# Nanobody mutants against a DUF4911 domain-containing protein

The target was a DUF4911 domain-containing protein from Clostridia, possibly a single domain of it.

Target sequence: MPDPFCIPVQVSPNHIDVFNKILEAYDNLALVTAVDPGQGRLVVRVTPDTRKDTLKLLQHMPFPVEIME

Starting nanobody (VHH), numbered sequentially along the chain: QVQLVESGGGVVQTGDSLMLSCTVSGHTSDIRLMGWFRQTPRKQREFVAAILTRTGSTIYGNSVKGRFTVSRDNAKNMVYLRMNSLKPEDTAVYFCAVFRLFFDPDGSLNPSFYWGQGTQVTVSS

Folding the sequences together gives this model.
Amino acid sequence: MPDPFCIPVQVSPNHIDVFNKILEAYDNLALVTAVDPGQGRLVVRVTPDTRKDTLKLLQHMPFPVEIME
Amino acid sequence: QVQLVESGGGVVQTGDSLMLSCTVSGHTSDIRLMGWFRQTPRKQREFVAAILTRTGSTIYGNSVKGRFTVSRDNAKNMVYLRMNSLKPEDTAVYFCAVFRLFFDPDGSLNPSFYWGQGTQVTVSS
Repeated sequence: MPDPFCIPVQVSPNHIDVFNKILEAYDNLALVTAVDPGQGRLVVRVTPDTRKDTLKLLQHMPFPVEIME
Repeated sequence: QVQLVESGGGVVQTGDSLMLSCTVSGHTSDIRLMGWFRQTPRKQREFVAAILTRTGSTIYGNSVKGRFTVSRDNAKNMVYLRMNSLKPEDTAVYFCAVFRLFFDPDGSLNPSFYWGQGTQVTVSS
């Protein structure tokens, strides 16, 4: 069973740094871990309290973000 | 409400420098990131540069790193993009962007990106 509090995402490698900085701008929302930065694969780790807001943020990014299932 | 006004675009030659400016007005107290994106007709909008308002930390897209510098004037709510060593590949519409964080009274997140109308930069061979 996939962990519902680990959200795997795909972004262009060129957007990893700005993606991380946008997530940092929202104090205590999520932790970002690079799984394969050369391919733009990241995992966004959330809590039950932050999951909804984090998903909303991922959907409003100024560049494509693919949520992987 | 946030309003963004860009200036400084134009037509220049390969190797030239150009500085873009963006004035940010309205509800500016919750802005967490200021920056620049660019768009060519055939490609999706590309990240160029940004600065975090709390720390002053800067980020650059790989194609502009070392050539472009993002900076801001806190007192005037302005963000700048200094573009050096311009190439034909830098030809694009450049958009100023700000990222505003707002939480509702119930604690719900309201992320908002605001964009300028864009300013054309054209780099001739």

All structures and effects described here were computed, and none was confirmed by experiment.

## L33V

Predicted binding strength for the L33V mutant was about level with the starting design. In CDR1, Leu33 had only grazed the target's Ile22, whereas the shorter, branched valine packed against it. The binder's Ser57 gained a hydrogen bond to target Lys21, but framework contacts with target Asn14 and His15 disappeared. These changes may have offset one another, and leucine was retained.

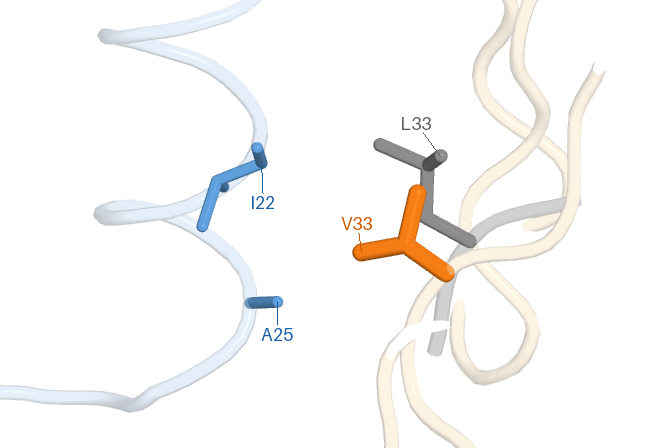
L33V beside target Ile22 and Ala25, with the old side chain in gray, the new one in orange and target residues in blue. Only one of the repeated predictions is pictured each time, with dashes for its possible hydrogen bonds; the text follows the consensus of the predictions, so the two can differ.

## F113W

In the F113W mutant, the binder's modelled hold on the target was stronger. Phe113, in CDR3, had rested against the target's Pro62. Tryptophan preserved that contact, reached target Ile22 and formed a hydrogen bond to the backbone of His60. Its larger ring and its NH donor probably suited a nonpolar patch bordered by an available carbonyl. This mutant became the running best.

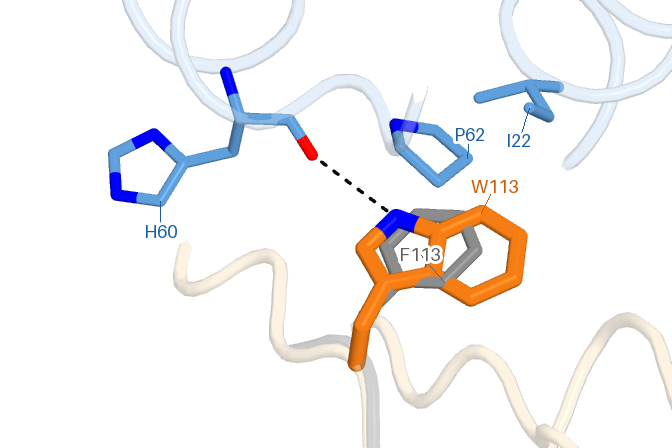
F113W with target Ile22, His60 and Pro62.

## L52W

With L52W, affinity was expected to stay about the same. Leu52, in CDR2, had lain against the target's Lys21, and tryptophan extended along the helix to Glu24 and Ala25 as well. Covering more of this partly charged surface brought no evident benefit, and the replacement was not kept.

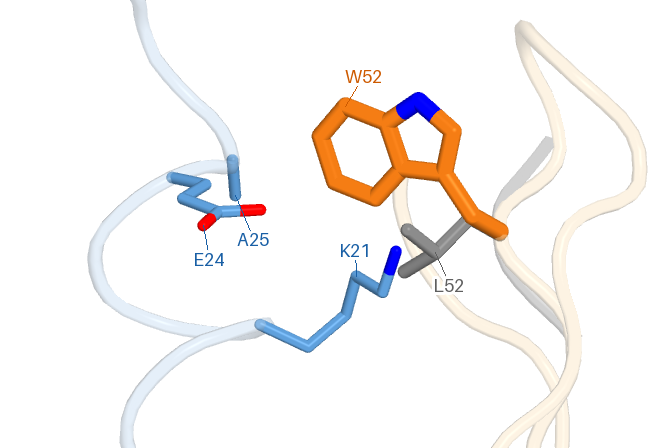
L52W with target Lys21, Glu24 and Ala25.

## P111E

The P111E replacement lowered predicted affinity sharply. Pro111, in CDR3, had fitted against the target's helical residues Lys56, Leu57 and His60. Glutamate still touched Lys56 and hydrogen-bonded to His60, but it lost Leu57 and formed no salt bridge with the lysine. The cost of shielding a carboxylate from water may have outweighed the new bond. Proline stayed.

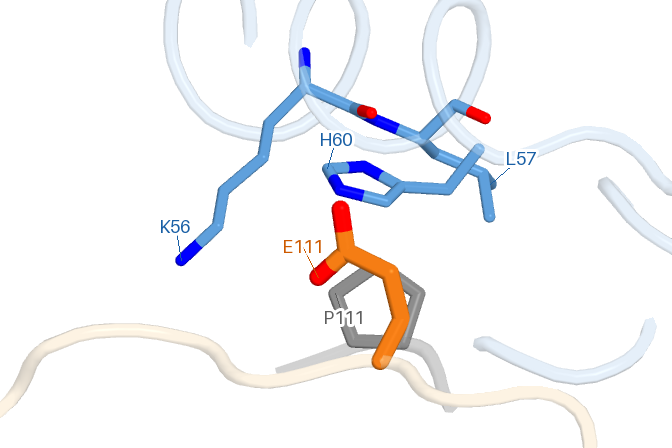
P111E with target Lys56, Leu57 and His60.

## L109D

Computed binding for the L109D mutant was weaker than for the running best. Leu109, in CDR3, had contacted the target's Leu29 and Asp53 and made backbone hydrogen bonds with Asp53 and Lys56. Aspartate managed only a glancing contact with Lys56. The loss of nonpolar bulk, perhaps with repulsion from Asp53, seemed to loosen this stretch of the loop, and the mutant was discarded.

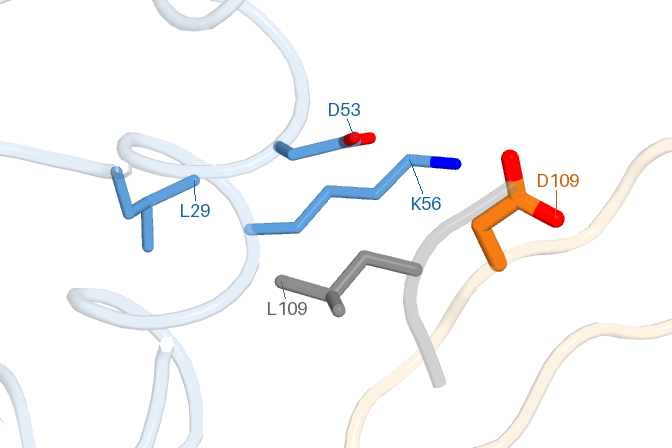
L109D with target Leu29, Asp53 and Lys56.

## W113S

In the W113S mutant, the predicted hold on the target was far weaker. Serine made no lasting contact, giving up tryptophan's packing against target Ile22 and Pro62 and its hydrogen bond to the His60 backbone. The binder's Phe99 picked up Pro62 but evidently did not compensate. The site appeared to need a large ring, and Trp113 was retained.

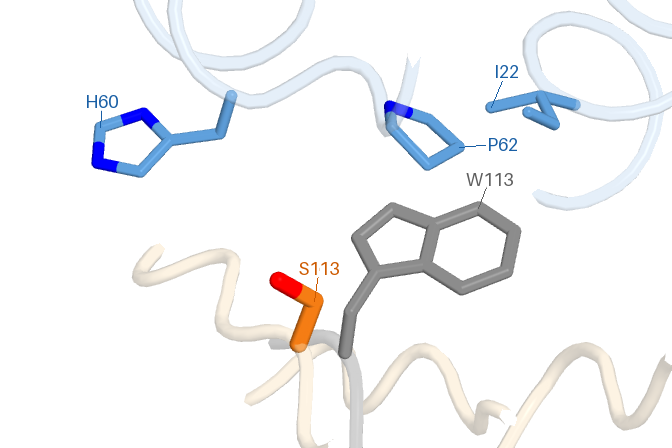
W113S with target Ile22, His60 and Pro62.

## F99W

With F99W, affinity was expected to decrease. Phe99, in CDR3, had sat against the target's Ile22 and Leu57. Tryptophan kept both and added Ala25, but the binder's Arg32 and Leu101 lost their own contacts with that alanine. The larger ring may have crowded its neighbours, although the same losses occurred in other mutants. Phenylalanine was kept.

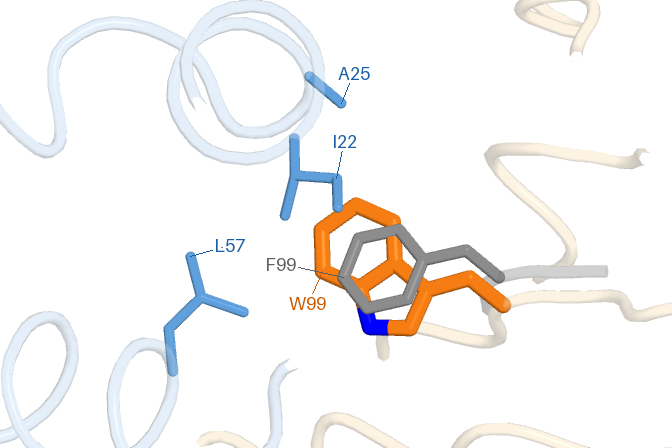
F99W with target Ile22, Ala25 and Leu57.

## P111N

The P111N replacement reduced predicted affinity. Asparagine only brushed the target's Lys56, Leu57 and His60, where proline had packed closely. Since both a neutral amide and an acid had fared poorly, this CDR3 position probably preferred a compact, nonpolar side chain. The running best was unchanged.

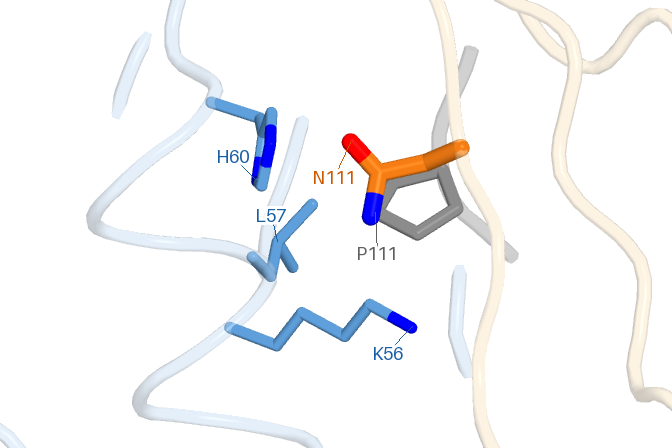
P111N with target Lys56, Leu57 and His60.

## R32K

Modelled binding strength for the R32K mutant was higher than for the running best. In CDR1, lysine lay against the target's Ala25 just as arginine had, and it carried the same positive charge. The contacts did not explain the improvement. Lys32 was carried forward alongside Trp113.

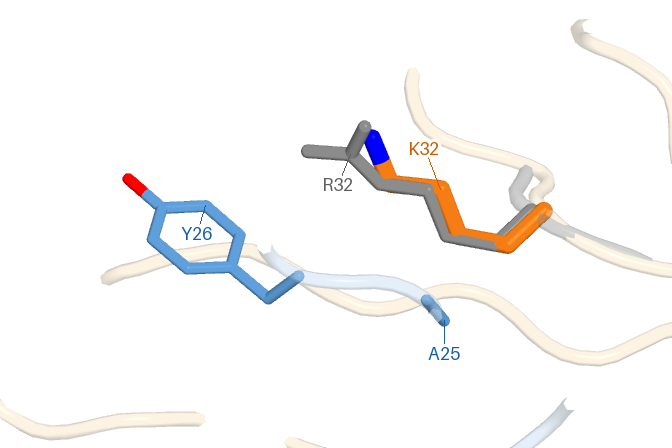
R32K with target Ala25 and Tyr26.

## F103Y

In the F103Y mutant, the computed hold on the target was essentially unchanged. The CDR3 ring remained against the target's loop residue Tyr26, and the added hydroxyl formed a hydrogen bond to target Asp53. Such a bond can gain little when both partners must give up bonds to water. The running best kept Phe103.

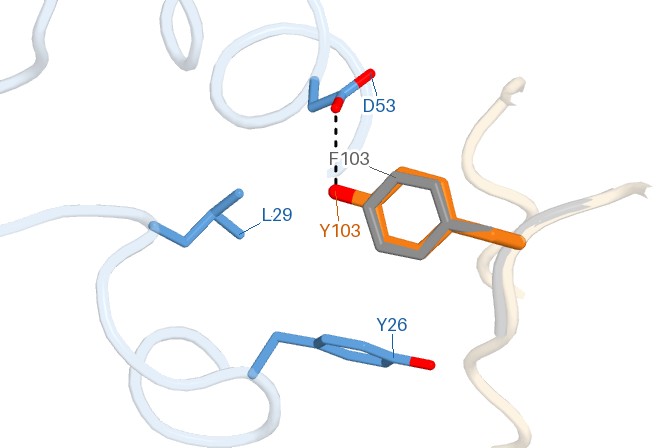
F103Y with target Tyr26, Leu29 and Asp53.

## I59K

With I59K, affinity was expected to fall steeply. Ile59, in CDR2, had covered Asp17, Val18 and Lys21 along one face of a target helix. Lysine retained only the Lys21 contact and brought its own positive charge close to that residue. Repulsion and lost nonpolar packing probably both contributed, and the replacement was dropped.

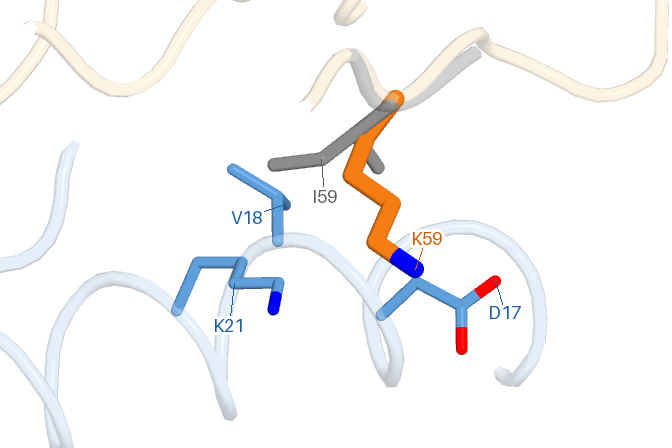
I59K with target Asp17, Val18 and Lys21.

## I59V

The I59V replacement left predicted affinity about level. Valine, one carbon shorter than isoleucine, still reached the target's Asp17, Val18 and Lys21. Either branched aliphatic side chain seemed adequate for this helical surface, and Ile59 remained in the running best.

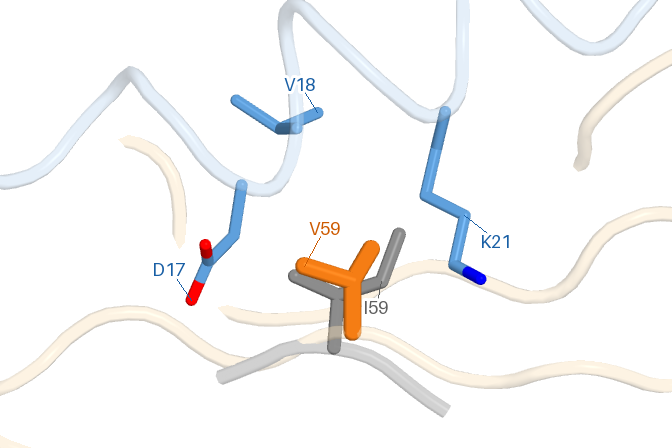
I59V with target Asp17, Val18 and Lys21.

## F103R+P105S+W113P

For the CDR3 mutant F103R+P105S+W113P, predicted binding strength was lower than for the running best. Arg103 kept the contact with target Tyr26, added a hydrogen bond to it and formed a salt bridge with Asp53. Position 105 made no persistent contact as either proline or serine. Pro113 still met target Pro62 but lacked the Ile22 contact and the bond to His60. Losing tryptophan was a plausible cause, though the effects could not be separated, and none of the replacements was kept.

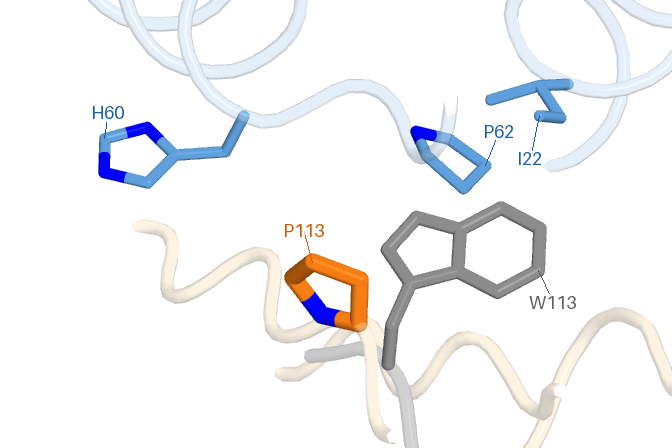
W113P with target Ile22, His60 and Pro62.

## L52D

In the L52D mutant, the modelled hold on the target was stronger. Where leucine had simply leaned on the target's Lys21, aspartate formed a salt bridge with it. The binder's Ser57 also gained a hydrogen bond to that lysine, and its Leu33 settled against Lys21 and Ile22. Pairing the charge apparently achieved what the bulk of tryptophan had not. This mutant became the running best.

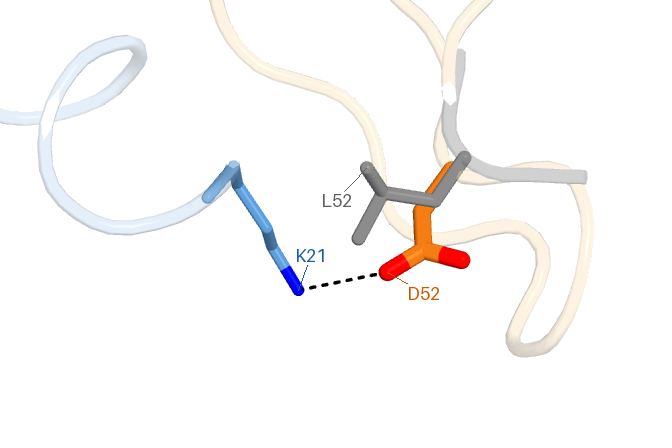
L52D with target Lys21.

## D52W+F103K+W113G

With D52W+F103K+W113G, affinity was expected to decrease greatly. Trp52 spread over the target's Lys21, Ile22 and Ala25 but gave up the salt bridge, and the bond from binder Ser57 to Lys21 vanished too. In CDR3, neither Lys103 nor Gly113 held any lasting contact, so the aromatic packing of these positions against target Tyr26, Ile22 and Pro62 was lost. No single replacement could be blamed, and the mutant was set aside.

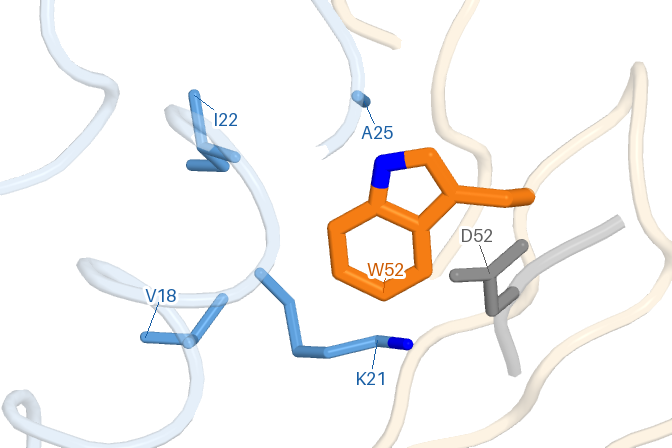
D52W with target Val18, Lys21, Ile22 and Ala25.

## L101I+L109F+W113P

The CDR3 combination L101I+L109F+W113P lowered predicted affinity markedly. Ile101 kept target Tyr26 but lost Ala25. Phe109 preserved leucine's contacts with target Asp53 and Lys56 and added Tyr26, while the binder's Phe103 lost that tyrosine. Pro113 merely skimmed target His60. The result was consistent with a need for Trp113, although the other replacements may have contributed. None was carried forward.

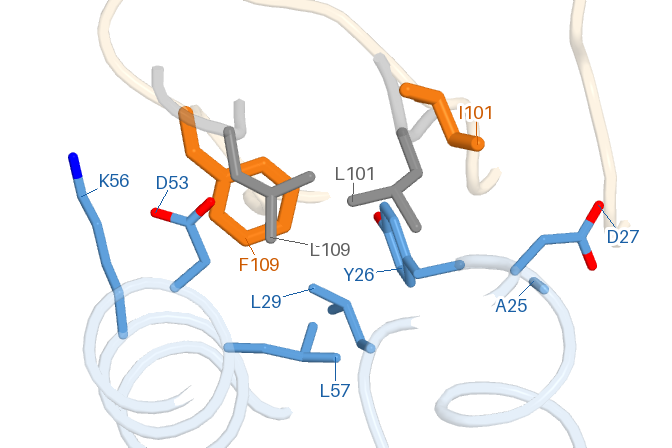
L109F and L101I with target Ala25, Tyr26, Asp27, Leu29, Asp53, Lys56 and Leu57.

## K32F+F103Y+P111A

For K32F+F103Y+P111A, computed binding strength was higher than for the running best. Phe32 kept the contact with target Ala25 and extended to Lys21. Tyr103 stayed against target Tyr26 and both packed against Asp53 and hydrogen-bonded to it. Ala111 touched only His60, giving up proline's contacts with Lys56 and Leu57.

Elsewhere, the binder's Arg54 bonded to the backbone of target Ala25 and its Lys65 formed a salt bridge with Asp17, while some packing was lost, including that of Trp113 against Ile22. F103Y alone had been neutral in an earlier background, and the other replacements were never tested singly, so the gain could be assigned only to the set. This mutant became the running best.

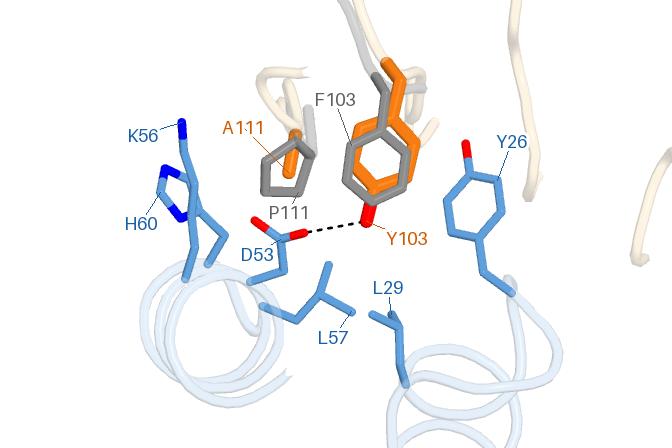
F103Y and P111A with target Tyr26, Leu29, Asp53, Lys56, Leu57 and His60.

## Y103D

In the Y103D mutant, the predicted hold on the target was weaker. Aspartate scarcely reached the target's Tyr26 and lost the contacts with Asp53, and the backbone hydrogen bond from binder Leu101 to Tyr26 disappeared. A short acid was probably a poor match for a site offering an aromatic ring and another acid. Tyr103 was retained.

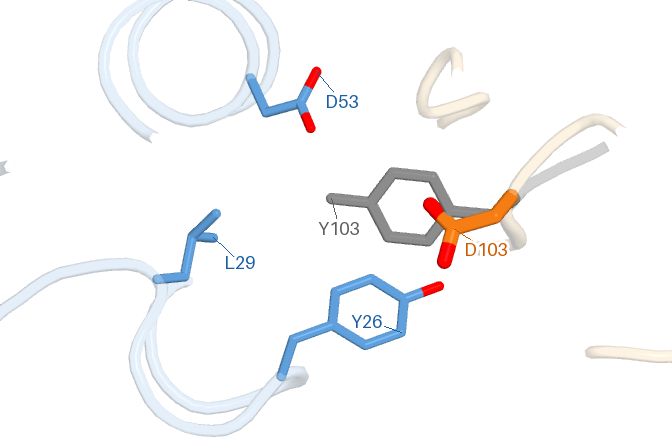
Y103D with target Tyr26, Leu29 and Asp53.

## L33S

With L33S, affinity was expected to drop substantially. Leu33 had packed against the target's Lys21 and Ile22. The mutant was modelled in a different pose, with Ser33 hydrogen-bonded to target Asp3. Since valine had been tolerated earlier, a nonpolar side chain here may have helped to seat the binder on the helix. The replacement was not kept.

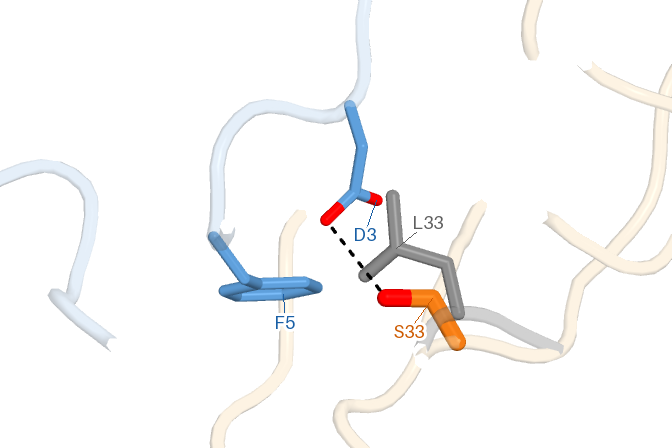
L33S with target Asp3 and Phe5, the previous binder being superimposed on the new pose.

## Overall best design

The best design was R32F+L52D+F103Y+P111A+F113W relative to the start. It was predicted to bind far more strongly than the starting nanobody, and its interface was modelled with confidence.

Final sequence: QVQLVESGGGVVQTGDSLMLSCTVSGHTSDIFLMGWFRQTPRKQREFVAAIDTRTGSTIYGNSVKGRFTVSRDNAKNMVYLRMNSLKPEDTAVYFCAVFRLFYDPDGSLNASWYWGQGTQVTVSS

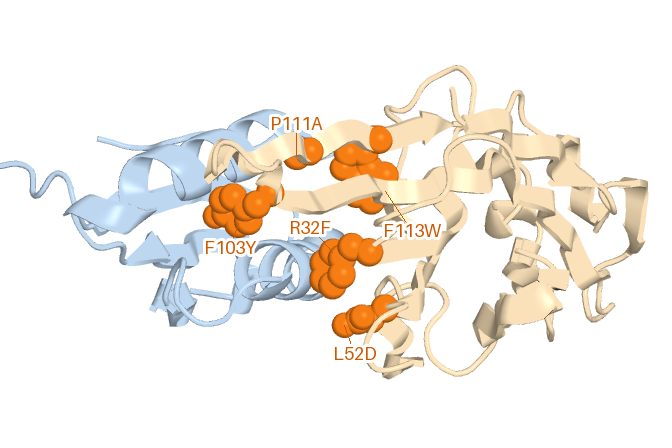
The whole final complex, with the target in pale blue, the binder in pale orange and side chains that differ from the start as orange spheres.

## What the predictions favored

Along the target helix bearing Lys21, the predictions favored an acid at binder position 52 to pair with the lysine, surrounded by nonpolar packing. This came from isoleucine or valine at 59, over Asp17, Val18 and Lys21, and from leucine at 33, where valine was also tolerated. Position 32, beside target Ala25, did better with lysine than arginine and accepted phenylalanine in combination.

In CDR3, the clearest preference was for tryptophan at 113, which lay against target Pro62 and bonded to the His60 backbone. Phenylalanine suited position 99 against target Ile22, either phenylalanine or tyrosine suited 103 against Tyr26, and leucine suited 109 beside Asp53 and Lys56. Position 111, facing His60, favored a compact nonpolar residue, either proline or, in combination, alanine. The binder's framework residues Phe37, Phe47 and Trp115 supplied further packing against target Pro62, His15 and Val18, but were never varied.

The predictions disfavored lysine at binder position 59, aspartate at 103 or 109, glutamate or asparagine at 111, serine at 33 and small residues at 113. Added bulk or an extra hydrogen bond was no guarantee of a gain: tryptophan was neutral at 52 and unfavorable at 99, and the new bond made by Glu111 accompanied a large predicted loss.